Biochemist: The target is a gammaproteobacterial nucleotidyl transferase of the AbiEii/AbiGii toxin family, and the binder is a nanobody.

Target: MPTDFLSLFVTLNSSGSRYVVVGGLALVMHGIDRLTADVDLIVDLAPEASRAAVQALTTAGFRPLAPVDPLEFSNATVRRAWRTARHMEVFSFWDPDNRRPTVDLFLESPVPFDELWRDAALVELGDVSVRVASIAHLIRLKEIAGRPQDLQDIERLRTLPASSPP

Starting nanobody: QVQLQESGGGLVQAGGSLRLSCAVSGSISSFLVLGWYRQAPGKQREFVASIFFNGSTAYRDSVKGRFTISRDNAKNTVYLQMNSLKPEDTAVYYCNARRTLVVNAPEEYNYWGQGTQVTVSS

Here is the predicted structure of the unmutated complex.
Amino acid sequence: MPTDFLSLFVTLNSSGSRYVVVGGLALVMHGIDRLTADVDLIVDLAPEASRAAVQALTTAGFRPLAPVDPLEFSNATVRRAWRTARHMEVFSFWDPDNRRPTVDLFLESPVPFDELWRDAALVELGDVSVRVASIAHLIRLKEIAGRPQDLQDIERLRTLPASSPP
Amino acid sequence: QVQLQESGGGLVQAGGSLRLSCAVSGSISSFLVLGWYRQAPGKQREFVASIFFNGSTAYRDSVKGRFTISRDNAKNTVYLQMNSLKPEDTAVYYCNARRTLVVNAPEEYNYWGQGTQVTVSS
Repeated sequence: MPTDFLSLFVTLNSSGSRYVVVGGLALVMHGIDRLTADVDLIVDLAPEASRAAVQALTTAGFRPLAPVDPLEFSNATVRRAWRTARHMEVFSFWDPDNRRPTVDLFLESPVPFDELWRDAALVELGDVSVRVASIAHLIRLKEIAGRPQDLQDIERLRTLPASSPP
Repeated sequence: QVQLQESGGGLVQAGGSLRLSCAVSGSISSFLVLGWYRQAPGKQREFVASIFFNGSTAYRDSVKGRFTISRDNAKNTVYLQMNSLKPEDTAVYYCNARRTLVVNAPEEYNYWGQGTQVTVSS
């Protein structure tokens, strides 16, 4: 498993674009013991924000898995076509040096992005701050996906204690 | 429950070295992150070093290259090797173990030791 999550998040934070960690890494960040290799993100899909995120990843040496211009990700019409015609769920970036994890950007935000962002939990990784989807939003996202692993993840998420201490 | 006990602190001259140990009464493999923090008199507790479940590490800029965090899962022990010590490293050093990375998570996810004094004389 590539170990350089911090470098990835520093890169994304430098873009100025908002993003929220979801998927398996989000479960791990909340304390669920789960094997995960990829970093799944929902980013602000506004054209300028999504362009800035893609440019930061590209400048940092990440390459797209799909054989397309990665800046096409910032175009809502292109993302919709990728979803419908190519059956893509995410647009992925990989590190040719295998030092940093593969990054999966969702082609749509299944919940309203401003709500996801507002309710996100804060994670600190040393001096780096990252937003992770709330437990409630993670459950909602996994209900939408509905795969067998997602149903198992929902059960574990429901057993997590409340964030407020007694 | 889980208890953390630091040891290895003491008085050392500038330029010297110390190795701190943190014994954990439970399995350290169950924690997402293990770390060291420090607090000097009259100052806020500050981050020093962390080691994550995947083996990656993070360091405060002022200690990078001088301090090394490590762990021994078989001994349930976390170490901080402190080299090239400076007077500004003087502080009480605390071991920390967390089951989550989320800030303000319930306290049962977050464990602290009682601290060990490190004093670096000029």

How does it sit?

Structural biologist: Structures and outcomes here are all computed, so every binding effect is a prediction. Numbering is sequential along each chain, without an antibody scheme.

The binder's CDR3 spans a target helix and strand. Thr100 and Leu101 hydrogen-bond to the backbone of the target's helical Met29, while Val103 pairs backbones with Leu122 in the strand. Val102 rests on the target's His30 and Ala121, and Pro106, Glu108 and Tyr109 surround its Pro161. Elsewhere, the binder's Leu32 and Phe53 meet target Val28, Phe52 meets Leu125, and framework Phe47 meets Gly126.

Biochemist: What does F53L/L101F do?

Structural biologist: It is predicted to bind worse. Binder Phe53 lay against target Val28, and Leu101 against Met29, Val123 and Leu125, but the mutant has no reliable placement. A ring at 101 may crowd the space between helix and strand, though either mutation could be responsible.

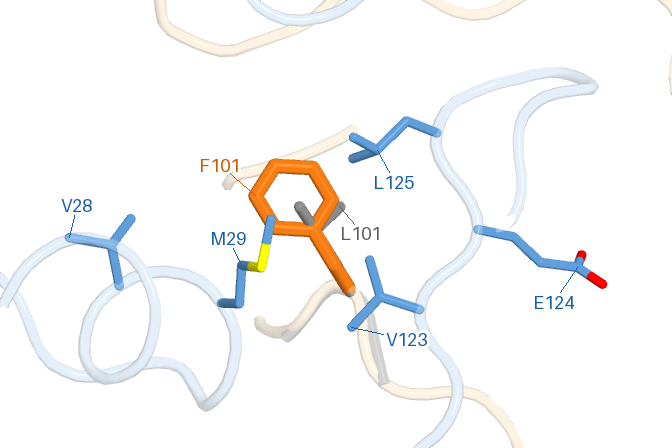
L101F near target Val28, Met29, Val123, Glu124 and Leu125, with the old side chain gray, the new one orange and target residues blue. Each close-up shows one of several predicted models, with close polar atoms joined by dashes; the text follows the consensus of the predictions, so the two can differ.

Biochemist: And Y109F, in CDR3?

Structural biologist: Computed binding is essentially unchanged. Either ring lies against the target's Pro161, so the hydroxyl appears dispensable.

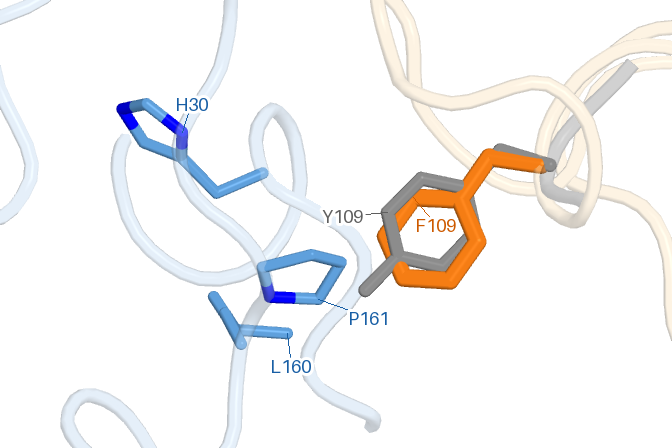
Y109F beside target His30, Leu160 and Pro161.

Biochemist: How about N104H/A105G/E108P?

Structural biologist: The modelled interaction gets weaker. Of these CDR3 residues, only Glu108 had a steady contact, with target Pro161, and the mutant's position is uncertain. Glycine loosens a backbone and proline restricts it, so the loop's shape may have changed.

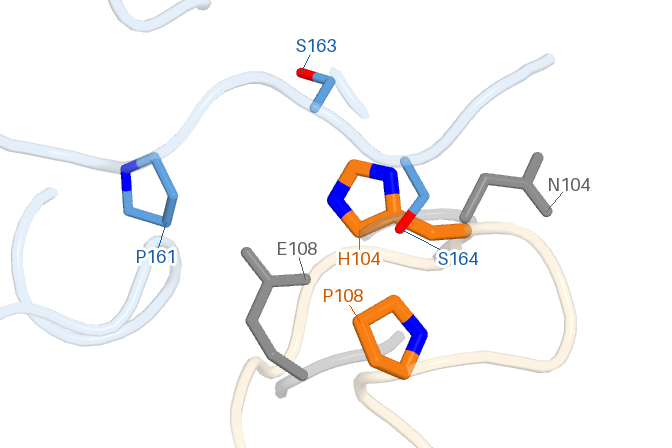
N104H and E108P with target Pro161, Ser163 and Ser164.

Biochemist: What comes of F52K/R99P?

Structural biologist: That pair is predicted to weaken binding, and no dependable pose emerges. In the parent, Phe52 covers target Leu125 and Arg99 grazes Gly31. Lysine brings charge to a greasy patch, and proline could distort CDR3 just before its hydrogen bonds to the helix, but their effects can't be separated.

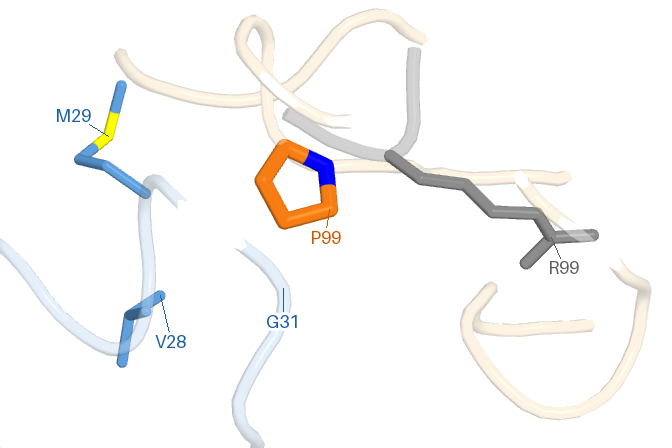
R99P near target Val28, Met29 and Gly31.

Biochemist: And N104D/E108G?

Structural biologist: Predicted binding stays about level. Binder residue 104 has no lasting partner as either asparagine or aspartate. Glycine at 108 gives up the contact with target Pro161, which suggests the glutamate contributes little.

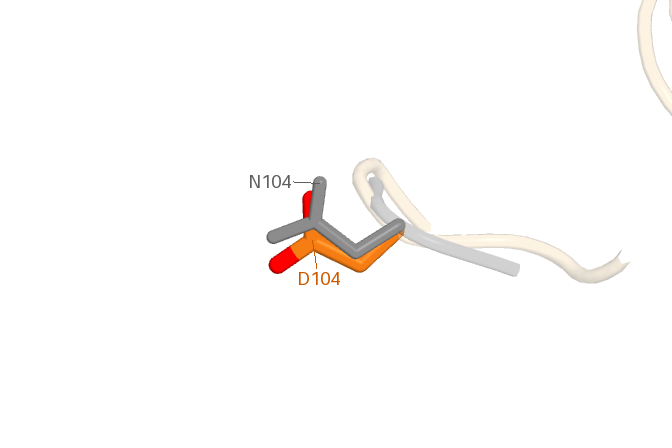
N104D, with no target residue close enough to draw.

Biochemist: What about Y59T, in CDR2?

Structural biologist: By the model, it makes no real difference. Neither side chain holds on to the target. The binder's Val103 picks up target Val123, without evident benefit.

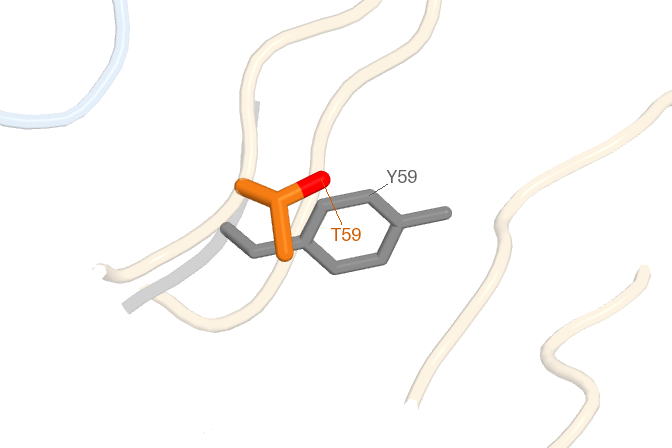
Y59T, with no target residue within drawing distance.

Biochemist: How does T100L/L101T/V102H fare?

Structural biologist: It is far less likely to bind, by the model. This stretch of CDR3 hydrogen-bonded to target Met29 and touched His30, Ala121, Val123 and Leu125. The mutant can't be placed with confidence. Losing the hydroxyl at 100 while making two hydrophobic neighbours polar plausibly disrupts the centre of the interface.

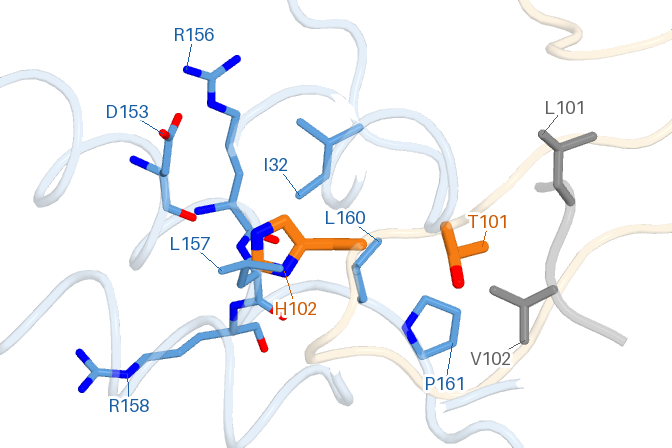
V102H and L101T, with the mutant laid onto the parent's pose, and target Ile32, Asp153, Arg156, Leu157, Arg158, Leu160 and Pro161.

Biochemist: And F52P/F53L/S56R, all in CDR2?

Structural biologist: Computed binding holds roughly steady. Binder positions 52 and 53 let go of target Leu125 and Val28. However, where Ser56 only brushed Thr3, arginine forms a salt bridge with target Asp127. The binder's Tyr109 also gains Leu160 and a hydrogen bond to the Pro161 backbone. These gains may offset the lost packing. The starting design remains the parent.

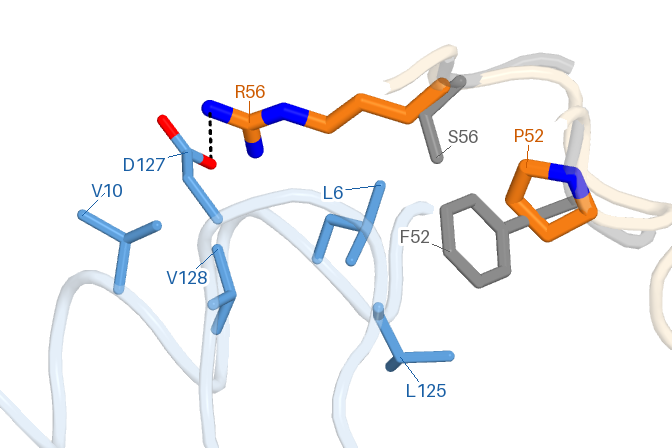
S56R and F52P, with the old binder laid onto the new pose, and target Leu6, Val10, Leu125, Asp127 and Val128.

Biochemist: What happens with L32V/T100S?

Structural biologist: It is predicted to bind far better, and becomes the parent. In CDR1, Val32 keeps target Val28 but no longer reaches Met29. Ser100 preserves the hydrogen bond to Met29's backbone. Meanwhile, the binder's Phe52 gains target Leu6, and Phe53 gains Phe5 and Leu25. Trimming both side chains may let the nanobody settle closer to the helices, though neither can be credited alone.

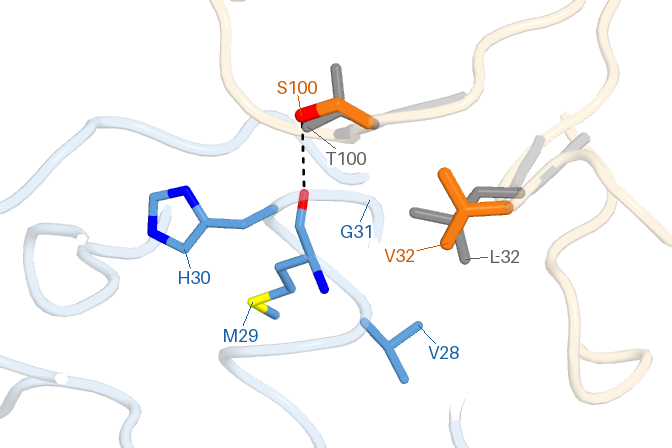
T100S and L32V with target Val28, Met29, His30 and Gly31.

Biochemist: What does N104H do on that parent?

Structural biologist: The modelled interaction is about as strong as before. The binder's asparagine skimmed target Ser163 and Ser164. Histidine lies against Ser164 and Pro166 and makes a backbone hydrogen bond with Ser164. These sit at the end of the target chain, which may be too mobile to reward extra contacts.

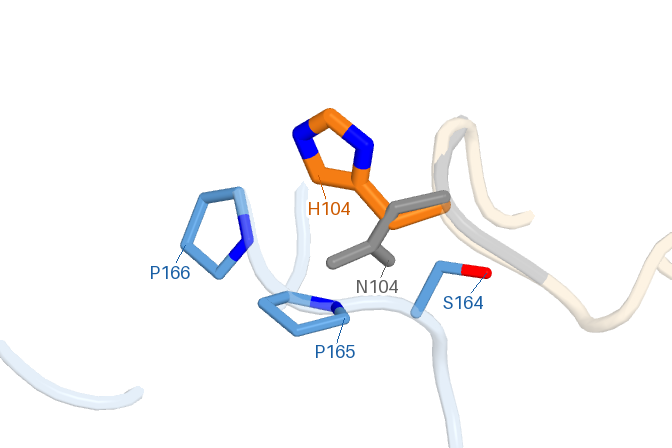
N104H beside target Ser164, Pro165 and Pro166.

Biochemist: And F53Y/Y59N/V103F?

Structural biologist: Computed binding goes down sharply. Binder Tyr53 retains target Leu25 and Val28 but loses Phe5 and Thr36. Phe103 still pairs backbones with Leu122 and touches Glu124, but sheds valine's packing on Leu122 and Val123. Position 59 only grazes Asp127 either way. The added hydroxyl at 53 and the bulk at 103 are therefore the likelier causes.

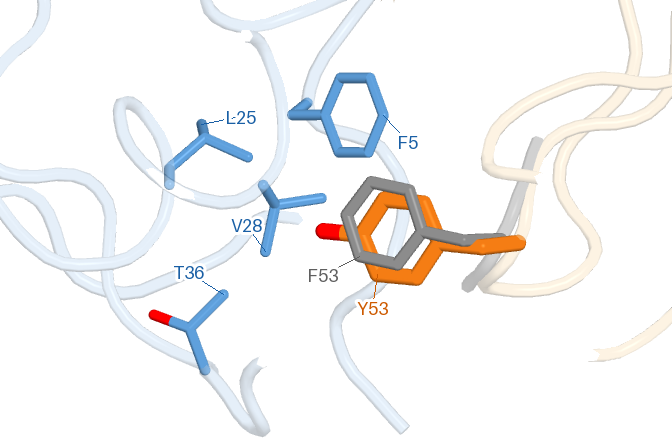
F53Y with target Phe5, Leu25, Val28 and Thr36.

Biochemist: What about F53Y/N104L/P106R?

Structural biologist: This mutant is predicted to bind much worse, with no trustworthy pose. The parent's Phe53 sat among target Phe5, Leu25, Val28 and Thr36, Asn104 was peripheral, and Pro106 lay on Pro161. Both mutants with Tyr53 do badly, hinting that this mostly hydrophobic patch dislikes a hydroxyl, but losing the rigid proline could also matter.

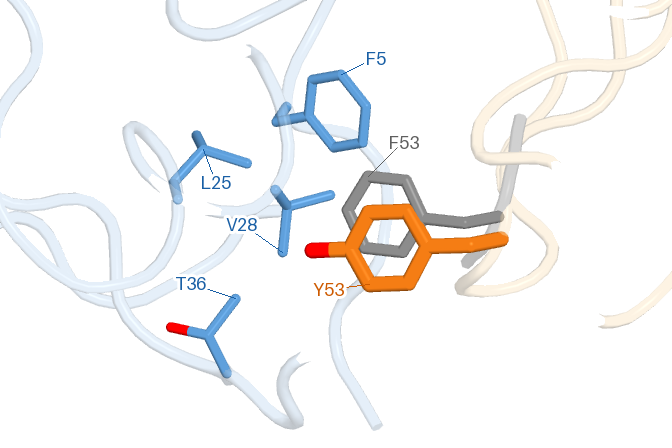
F53Y amid target Phe5, Leu25, Val28 and Thr36.

Biochemist: And S100V/Y109P?

Structural biologist: It is predicted to weaken binding. Binder Val100 touches target His30 and Gly31 but lacks serine's hydrogen bond to Met29, and Pro109 leaves Pro161. CDR3 appears to shift: Val102 now bonds to Met29's backbone and meets Val123, and Arg98 bonds to Glu124's backbone. Yet the binder's Val32, Val103 and Pro106 lose Val28, Val123 and Pro161 respectively, so the new bonds seem insufficient compensation.

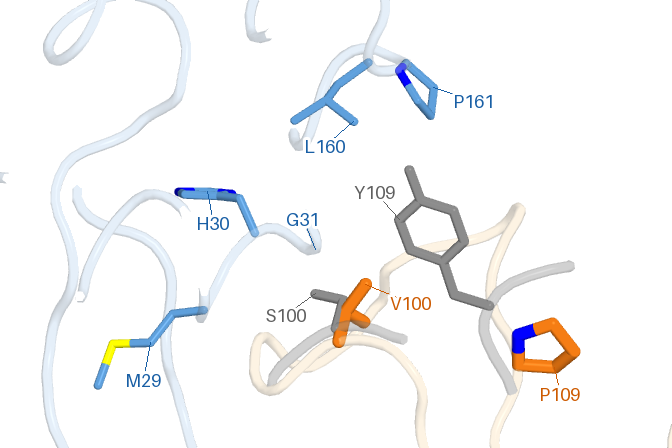
S100V and Y109P with target Met29, His30, Gly31, Leu160 and Pro161.

Biochemist: How does N54F/N104D/E108D do?

Structural biologist: Predicted binding hardly moves. In CDR2, Asn54 touched target Phe5 and hydrogen-bonded to Thr3's backbone. Phenylalanine trades that bond for packing across Phe5, Leu6 and Leu125. The binder's Ser56 gains Leu6, while Phe47, Phe52 and Phe53 lose Gly126, Leu6 and Phe5 respectively. Asp104 has no stable partner, and Asp108 only skims Pro161, as the glutamate did.

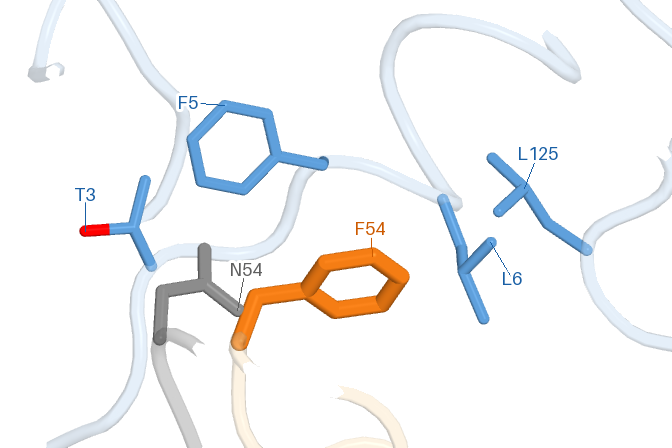
N54F with target Thr3, Phe5, Leu6 and Leu125.

Biochemist: And N54F alone?

Structural biologist: The modelled interaction gets stronger, making this the parent. The ring again spans target Phe5, Leu6 and Leu125, with the same gains and losses nearby. Covering that hydrophobic cluster seems worth more than the hydrogen bond to Thr3. The two aspartates apparently cancelled the benefit, for reasons the contacts don't reveal.

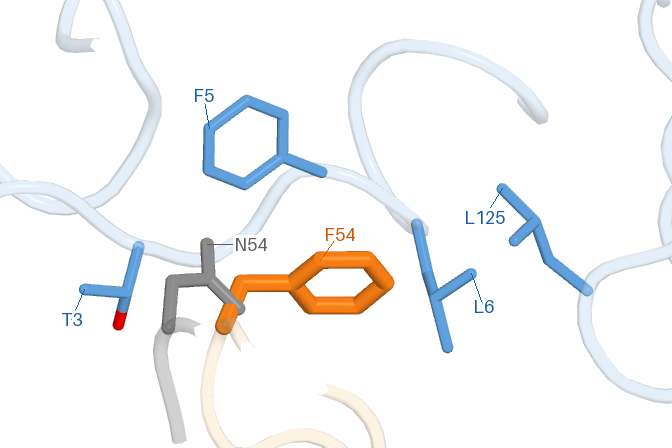
N54F alone, beside target Thr3, Phe5, Leu6 and Leu125.

Biochemist: What about A58N/L101A/Y109M?

Structural biologist: Computed binding goes up, and these mutations are kept. In CDR2, Asn58 rests on target Gly126, which alanine hardly reached. Ala101 gives up packing on Met29 and Leu125 but keeps Val123 and the backbone bond to Met29. Met109 replaces the ring against Pro161, and the binder's Ser100 gains His30. A smaller residue at 101 may let CDR3 sit closer, though no mutation is isolated here.

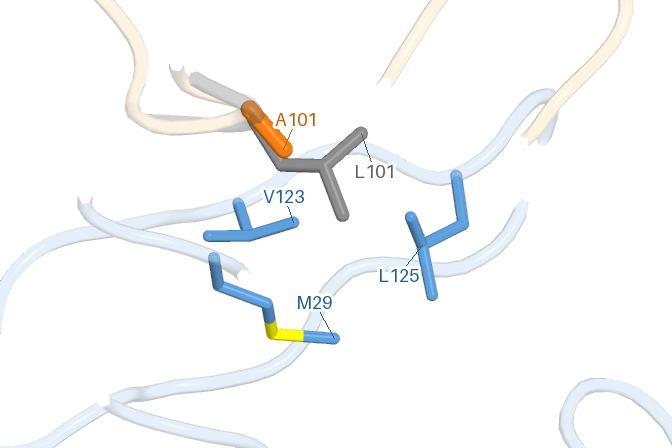
L101A with target Met29, Val123 and Leu125.

Biochemist: Which design is best overall?

Structural biologist: That one, carrying L32V/N54F/A58N/T100S/L101A/Y109M. It is predicted to bind far better than the start, with moderate confidence in the modelled interface.

Final nanobody: QVQLQESGGGLVQAGGSLRLSCAVSGSISSFVVLGWYRQAPGKQREFVASIFFFGSTNYRDSVKGRFTISRDNAKNTVYLQMNSLKPEDTAVYYCNARRSAVVNAPEEMNYWGQGTQVTVSS

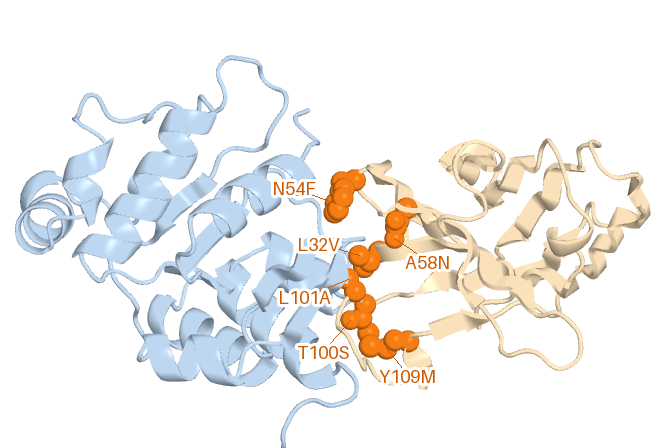
The whole final complex, with the target pale blue, the binder pale orange and side chains that differ from the start as orange spheres.

Biochemist: So what does this target want from a binder?

Structural biologist: The predictions favor a CDR3 that hydrogen-bonds to the target's backbone at Met29 and Leu122, using compact side chains: serine at 100, alanine at 101 and valines at 102 and 103. A small hydrophobic residue at 32 suits target Val28.

They also favor CDR2 phenylalanines over the hydrophobic patch, with 52 on target Leu125, 53 on Leu25 and Val28, and especially 54 across Phe5, Leu6 and Leu125. Asn58 fits beside Gly126. Against target Pro161, the binder's Pro106 is retained, and 109 accepts tyrosine, phenylalanine or methionine. Position 104 shows little to gain.

The things to avoid come from combined mutations, so they are less certain: losing the hydroxyl at 100, rings at 101 to 103, lysine at 52, tyrosine at 53, and new prolines in CDR3.